Worked questions on a nanobody against a TACK group transcription elongation factor

The starting design is a 120-residue nanobody that sits with its framework face against a transcription elongation factor from the TACK group of archaea, or possibly one domain of that protein. Every structure and every change in binding described here comes from computation, with nothing measured.

Target sequence: MGRRKRRVIKVFKRKLPKILACPRCGNISLIVERVSDDLVNIKCGTCHLLYSYPASKEKEYIDTYNEFIDKINSGEIKI

Starting binder: QVQLVESGGGLVQPGGSLRLSCAASGFSISDHGNSWVRQAPGEGFEWVSSIDINGTTYDGDSAKGRFTTSRDDAKNTLYLQMSNLQPEDTGVYYCATNVYYYDGGWEQSWGQGTQVTVSS

This is the structural model for those sequences.
Amino acid sequence: MGRRKRRVIKVFKRKLPKILACPRCGNISLIVERVSDDLVNIKCGTCHLLYSYPASKEKEYIDTYNEFIDKINSGEIKI
Amino acid sequence: QVQLVESGGGLVQPGGSLRLSCAASGFSISDHGNSWVRQAPGEGFEWVSSIDINGTTYDGDSAKGRFTTSRDDAKNTLYLQMSNLQPEDTGVYYCATNVYYYDGGWEQSWGQGTQVTVSS
């Protein structure tokens, strides 16, 4: 029951990107998607922000996004 | 449970038109922001357009002047009207919705995608 139910739910989940608010323009047009085992692309379809962000493959997209935002706010990353 | 189902894809000649539908169940589509995203063969994902809770649409470069995003609240359905389609518009088109909860959490729900093929 539990394992089969969890497996079915997880198996149907696609490896899709996240669509998030862009830290530069504010529009919900930012695509966060994995491009390799250690790299994520962060790209805005509105203002054309494009950033290749290092992230291990076990890291969730939302956590990667939050780190990106924190680094922008701290000045570590300039956009 | 939250579900989105895309339909309306198909094979069309260059210059043709298609209307994609995204039927939502388990939530009211008008209570959240909705997006269309596409993926061409062998490429990354491209944001196509969004519509917010106020009905304001936001279009990516590929959509400006050719695609129109709309929502029918009575049918709980999101639409993408595509015109003047070209081979570079070929891909799988997905709808996605950010579903927000009272506790401040949220999740992004996606449909299965619908194939659009533009062939000369």

Residues are numbered consecutively along each chain, without an antibody numbering scheme. The binder's framework residues Val37, Phe45, Trp47, Tyr94 and Trp110 cover a largely nonpolar target patch that includes Leu16, Pro17, Ile19 and Ile31. From CDR3, Trp106 rests on the target's Leu20, and Gln108 lies against its Lys18 and Ile19. The binder's Ser50 and Asp61 hydrogen-bond to the target's Ile28 backbone and His48, respectively.

Every swap is in the binder. Each mutant is built on and compared with the running best, initially the starting design.

1. Q: Tyr58, in CDR2, has no steady contact with the target. Is Tyr58Asn predicted to enhance binding?

A: Yes, it is predicted to enhance binding, and the mutant becomes the running best. Asn58 hydrogen-bonds to the target's Thr46. A compact amide probably suits this polar loop better than a ring that found no partner.

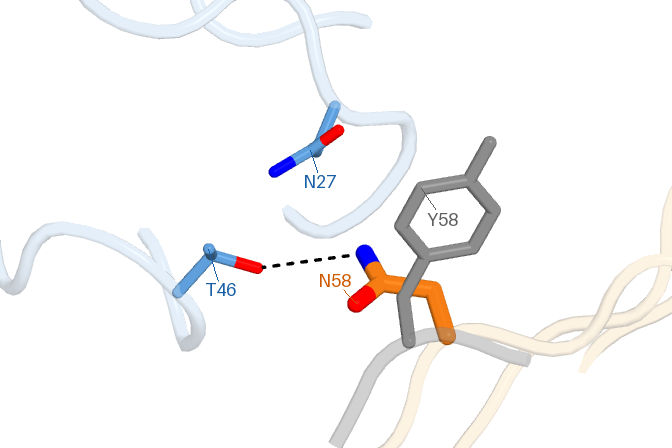
Tyr58Asn beside the target's Asn27 and Thr46, with the old side chain gray, the new one orange and target residues blue. Each close-up shows one of several predicted models, with close polar atoms joined by dashes; the text goes by what most predictions agree on, which may be fewer bonds.

2. Q: In CDR3, Tyr101 has no lasting contact and Gly105 only grazes the target's Met1 and Gly2. What happens to binding with Tyr101Leu and Gly105Ala?

A: Predicted binding stays about level, and neither swap is kept. Neither new residue engages the target, so their nonpolar side chains seem to have nothing to cover.

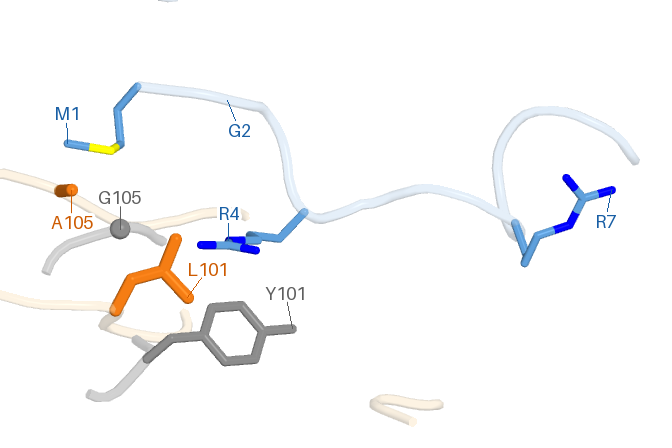
Tyr101Leu and Gly105Ala with the target's Met1, Gly2, Arg4 and Arg7.

3. Q: Ser50 bonds to the target's Ile28 backbone, Asn58 bonds to its Thr46, and Tyr101 is unengaged. Say we introduce Ser50Pro, Asn58Arg and Tyr101Asn. Gain, loss, or no real change?

A: A large predicted loss, so the swaps are dropped. The mutant has no reliable pose. Proline cannot donate serine's hydrogen bond and may distort the strand, though the other swaps could also be responsible.

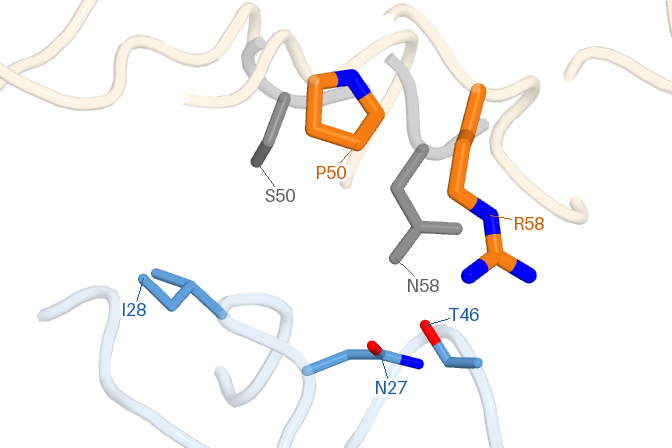
Asn58Arg and Ser50Pro laid onto the earlier pose, near the target's Asn27, Ile28 and Thr46.

4. Q: In CDR3, Gly104 holds no steady contact and Glu107 brushes the target's Arg6 and Arg7. Do Gly104Ser and Glu107Lys favour or disfavour binding?

A: They strongly disfavour it in the prediction and are discarded. No dependable pose emerges. Lysine may be repelled by the target's basic N-terminal stretch, or the loop may need glycine's flexibility.

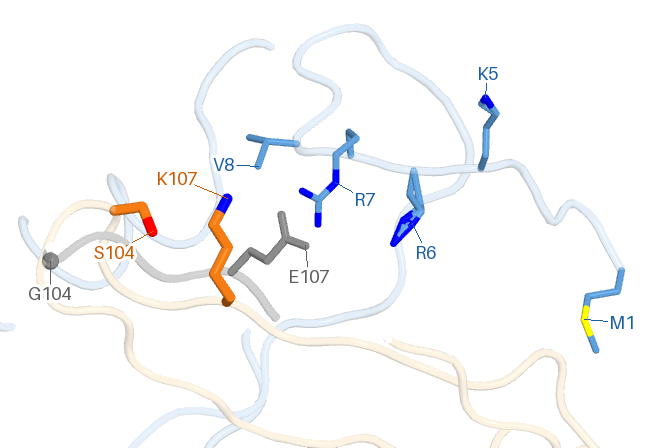
Glu107Lys and Gly104Ser with the target's Lys5, Arg6 and Arg7.

5. Q: Asp103 lightly touches the target's Met1, while its CDR3 neighbours Tyr101 and Gly104 have no stable partner. What are Tyr101His, Asp103Asn and Gly104Glu likely to do to binding?

A: They are predicted to diminish it greatly, and none is kept. The binder cannot be placed with confidence, which such slight earlier contacts do not explain. This mutant and the previous one both replace Gly104, hinting that loop shape matters.

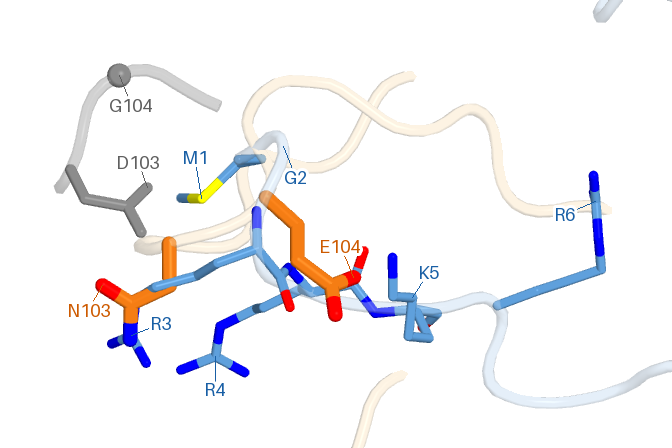
Gly104Glu and Asp103Asn laid onto the earlier pose, along the target's Met1 to Arg6.

6. Q: Gly33, in CDR1, makes no steady contact, and Asn58 bonds to the target's Thr46. Do Gly33Met and Asn58Lys enhance binding?

A: Yes, predicted binding improves, and this becomes the running best. Met33 packs against the target's Ile28 and Lys58 hydrogen-bonds to its Asn27, although Ser50 loses its bond to the Ile28 backbone. Covering a nonpolar side chain while reaching a new polar partner plausibly outweighs that loss, but the credit cannot be divided.

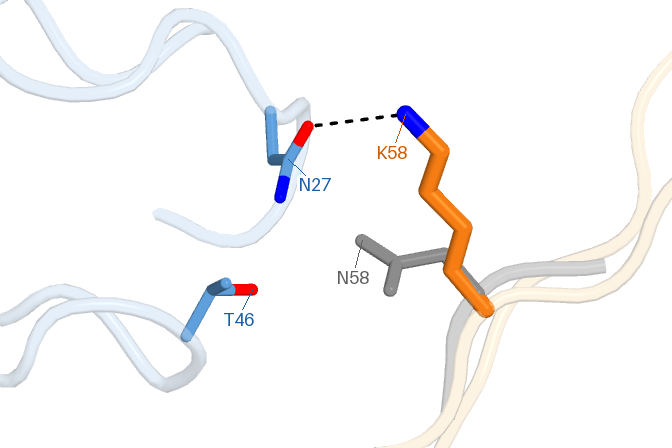
Asn58Lys with the target's Asn27 and Thr46.

7. Q: In CDR1, Met33 rests on the target's Ile28 and Ser35 just reaches its Ile19. What happens to binding with Met33Ser and Ser35Thr?

A: It is predicted to go down, so the running best stands. Thr35 packs against Ile19 and Ser50 regains its bond, but Ser33 scarcely reaches Ile28. The binder's Val37 also loses the target's Ile31, and Tyr94 loses Leu16. The reduced nonpolar packing probably costs more than the new contacts return.

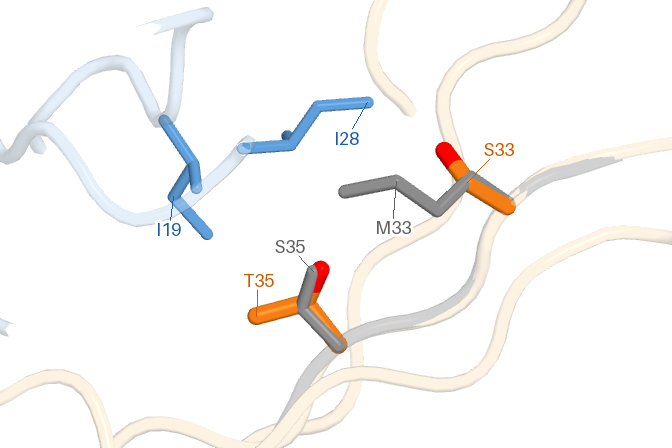
Ser35Thr and Met33Ser with the target's Ile19 and Ile28, the old binder laid onto the new pose.

8. Q: In CDR3, Ala96 grazes the target's Ile19, Trp106 covers its Leu20, and Gln108 packs against Ile19 and bonds to its backbone. Say we introduce Ala96Lys, Trp106Asn and Gln108Tyr. Gain, loss, or no real change?

A: A large computed loss, and the mutant is set aside. It yields no trustworthy pose. Placing a charge beside Ile19, removing the ring from Leu20 and replacing a bonding amide could each contribute.

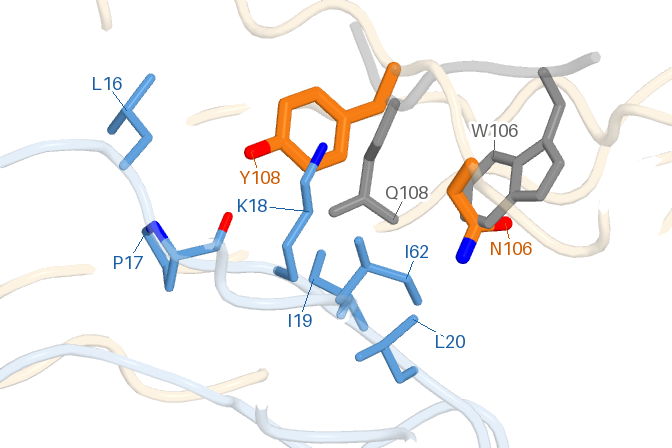
Gln108Tyr and Trp106Asn laid onto the earlier pose, near the target's Leu16 to Leu20 and Ile62.

9. Q: Lys58 bonds to the target's Asn27, and Trp106 lies on its Leu20. Comment on whether Lys58Gln with Trp106Asp favours or disfavours binding.

A: The pair strongly disfavours predicted binding and is not kept. Gln58 preserves the bond to Asn27, but Asp106 holds no contact, and the binder's Phe45 stops packing against the target's Glu33. Losing tryptophan is the likelier cause, since a small charged group is poor cover for leucine, though neither swap is tried alone.

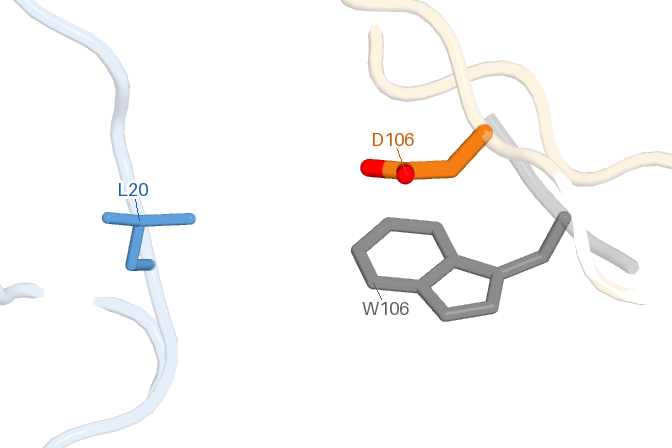
Trp106Asp with the target's Leu20.

10. Q: Asn34 in CDR1, Ser50 in CDR2 and Gly105 in CDR3 all lack steady target contacts at this point. What are Asn34Met, Ser50Asn and Gly105Ser likely to do to binding?

A: They are predicted to enhance it, and all three pass into the running best. The pose shifts and Asn50 hydrogen-bonds to the target's Ile28 backbone, while Met34 and Ser105 stay unengaged. Asparagine's longer reach may restore the bond that serine lost, although the other two swaps could help indirectly.

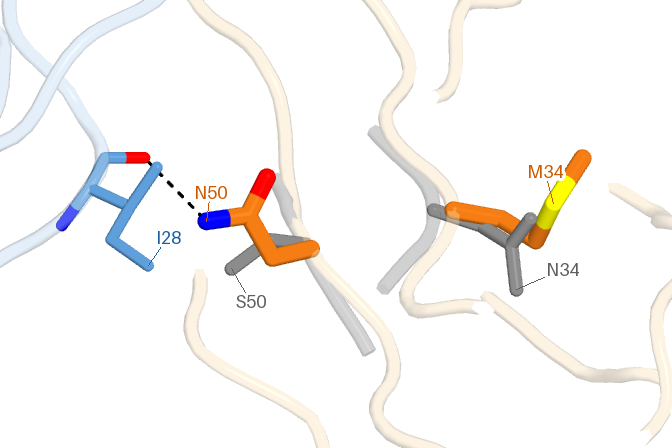
Ser50Asn and Asn34Met with the target's Ile28.

11. Q: Lys58 bonds to the target's Asn27, while Gln108 packs against its Lys18 and Ile19 and bonds to the Ile19 backbone. Do Lys58Tyr and Gln108Glu enhance binding?

A: No, they sharply reduce predicted binding and are dropped. The pose shifts, with Tyr58 resting on the target's Thr46, Glu108 forming a salt bridge with Lys18, and Trp47 and Asn50 gaining backbone bonds to the target. However, the bonds to Asn27 and Ile19 disappear, Met33 leaves Ile28, and Val37 leaves Ile19 and Ile31. Glutamate cannot donate a hydrogen bond as glutamine can, and the new contacts apparently fail to repay the lost ones.

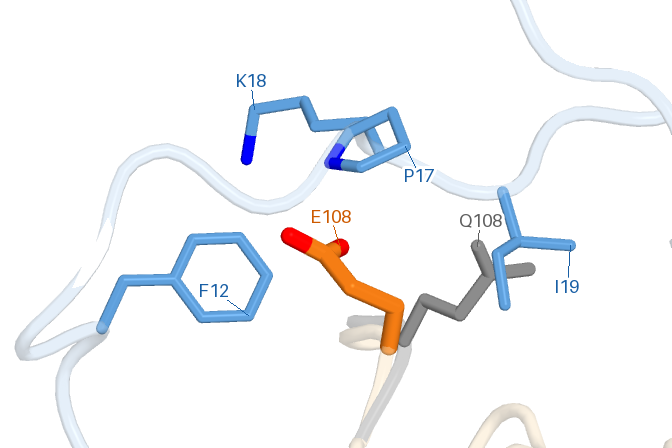
Gln108Glu with the target's Phe12, Pro17, Lys18 and Ile19, the old binder laid onto the new pose.

12. Q: Ser35 and Ala96 each make glancing contact with the target's Ile19. What happens to binding with Ser35Asp and Ala96Phe?

A: It is predicted to fall steeply, leaving the running best unchanged. No convincing pose is found. The space around Ile19 may tolerate neither a buried charge nor a bulky ring.

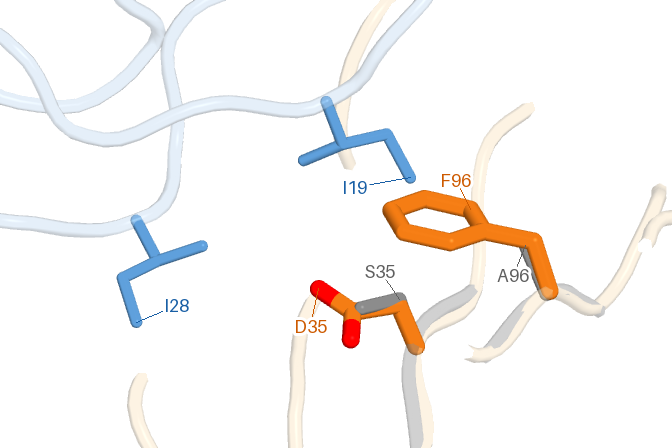
Ala96Phe and Ser35Asp laid onto the earlier pose, near the target's Ile19 and Ile28.

13. Q: Ser35 skims the target's Ile19, and Lys58 bonds to its Asn27. Say we introduce Ser35Arg and Lys58Arg. Gain, loss, or no real change?

A: A large predicted loss, and both swaps are discarded. The pose becomes uncertain. Arginine at 58 is the milder chemical change, so suspicion falls on the large charged group beside Ile19. Still, Arg58 also appears in mutant 3 and cannot be cleared.

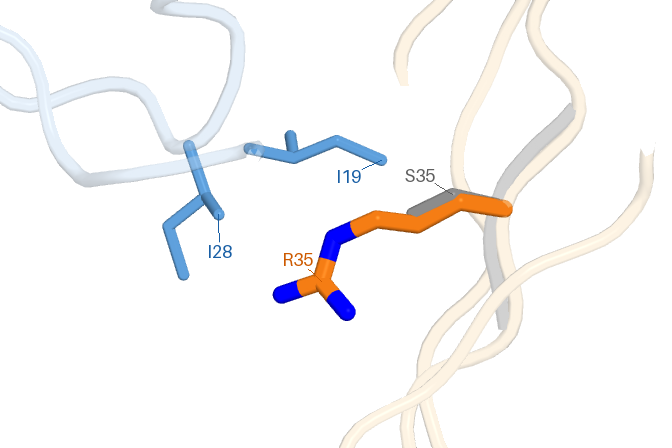
Ser35Arg laid onto the earlier pose, near the target's Ile19 and Ile28.

14. Q: Ser35 sits at the edge of the target's Ile19, whose backbone bonds to Gln108. Do Ser35Arg and Gln108Tyr favour or disfavour binding?

A: The prediction strongly disfavours them, and neither is kept. There is no reliable pose. Both swaps add bulk around Ile19 and may crowd it, but neither is tested separately.

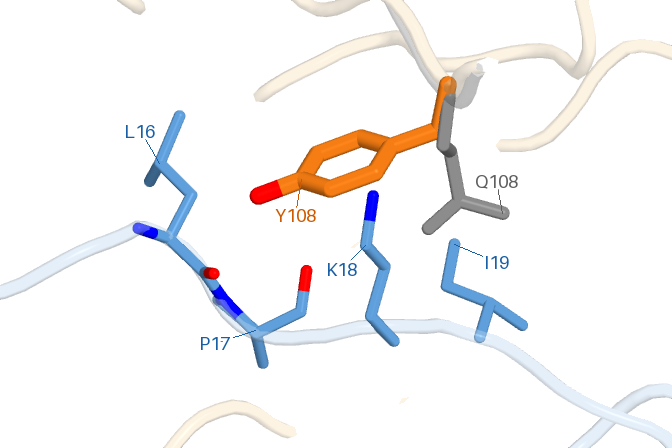
Gln108Tyr laid onto the earlier pose, near the target's Leu16, Pro17, Lys18 and Ile19.

15. Q: The binder's Ser28 and His32 in CDR1 and Val99 in CDR3 have no lasting target contacts. What are Ser28Thr, His32Asn and Val99Ile likely to do to binding?

A: They are predicted to diminish it, so the running best remains. Ile99 packs against the target's Lys5, Asn32 grazes its Gly2, and Thr28 stays unengaged. These contacts do not account for the decline.

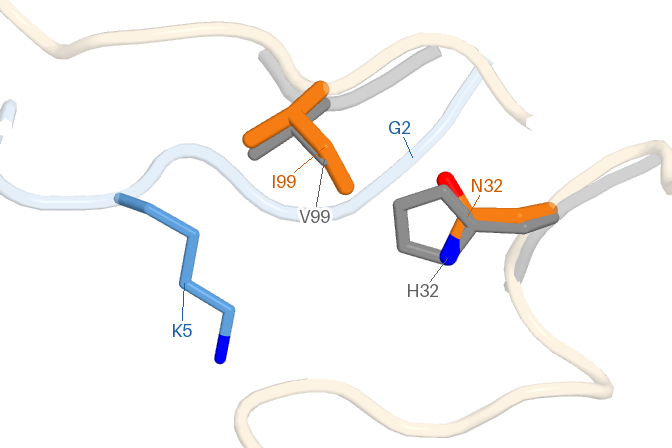
Val99Ile and His32Asn with the target's Gly2 and Lys5, the old binder laid onto the new pose.

16. Q: Asn54, in CDR2, makes no steady contact. Does Asn54Gly enhance binding?

A: No, predicted binding is essentially unaltered, and the swap is not carried forward. Gly54 also has no partner, as expected for a position away from the interface.

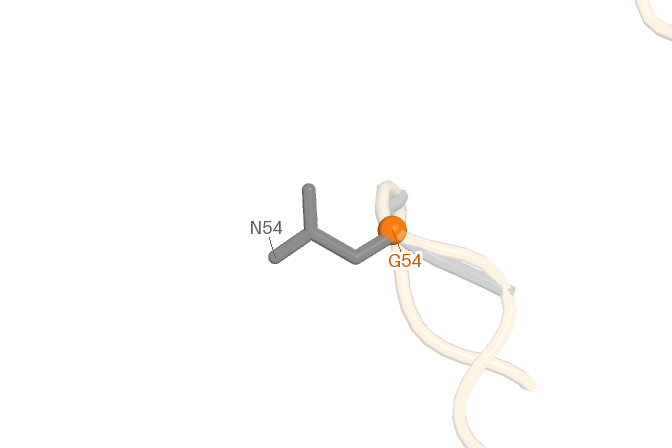
Asn54Gly, the old binder laid onto the new pose, with no target residue close enough to draw.

The overall best is mutant 10, which differs from the start by Gly33Met, Asn34Met, Ser50Asn, Tyr58Lys and Gly105Ser. Its predicted binding is far better than the starting design's, and its interface is modelled with confidence.

Final binder: QVQLVESGGGLVQPGGSLRLSCAASGFSISDHMMSWVRQAPGEGFEWVSNIDINGTTKDGDSAKGRFTTSRDDAKNTLYLQMSNLQPEDTGVYYCATNVYYYDGSWEQSWGQGTQVTVSS

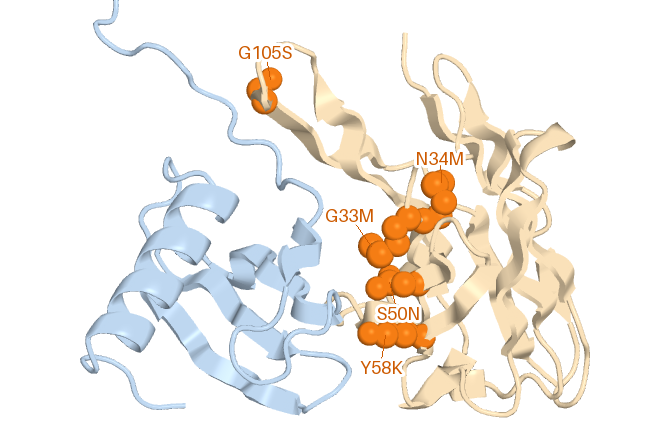
The final complex, with the target pale blue, the binder pale orange and side chains that differ from the start as orange spheres.

The predictions favour a binder that keeps the target's nonpolar face covered. The framework's Val37, Phe45, Trp47, Tyr94 and Trp110, none of them varied here, supply nonpolar and aromatic side chains for the target's Leu16, Pro17, Ile19 and Ile31. Beside them, the favoured choices are a long nonpolar residue such as Met33 against the target's Ile28, and a large aromatic such as Trp106 against its Leu20 and helical Ile62.

Around that core, the predictions favour hydrogen-bonding side chains: Asn50 to the target's Ile28 backbone, Gln108 to its Ile19 backbone, Lys58 to its Asn27, and the unvaried Asp61 to its His48. They argue against bulk or charge at binder positions 35 and 96, small polar residues at 106, and replacing Gln108, Gly104 or Glu107, although each warning rests on mutants with several swaps. Above all, they disfavour gaining a salt bridge or hydrogen bond at the expense of packing on the target's Ile19, Ile28 and Ile31.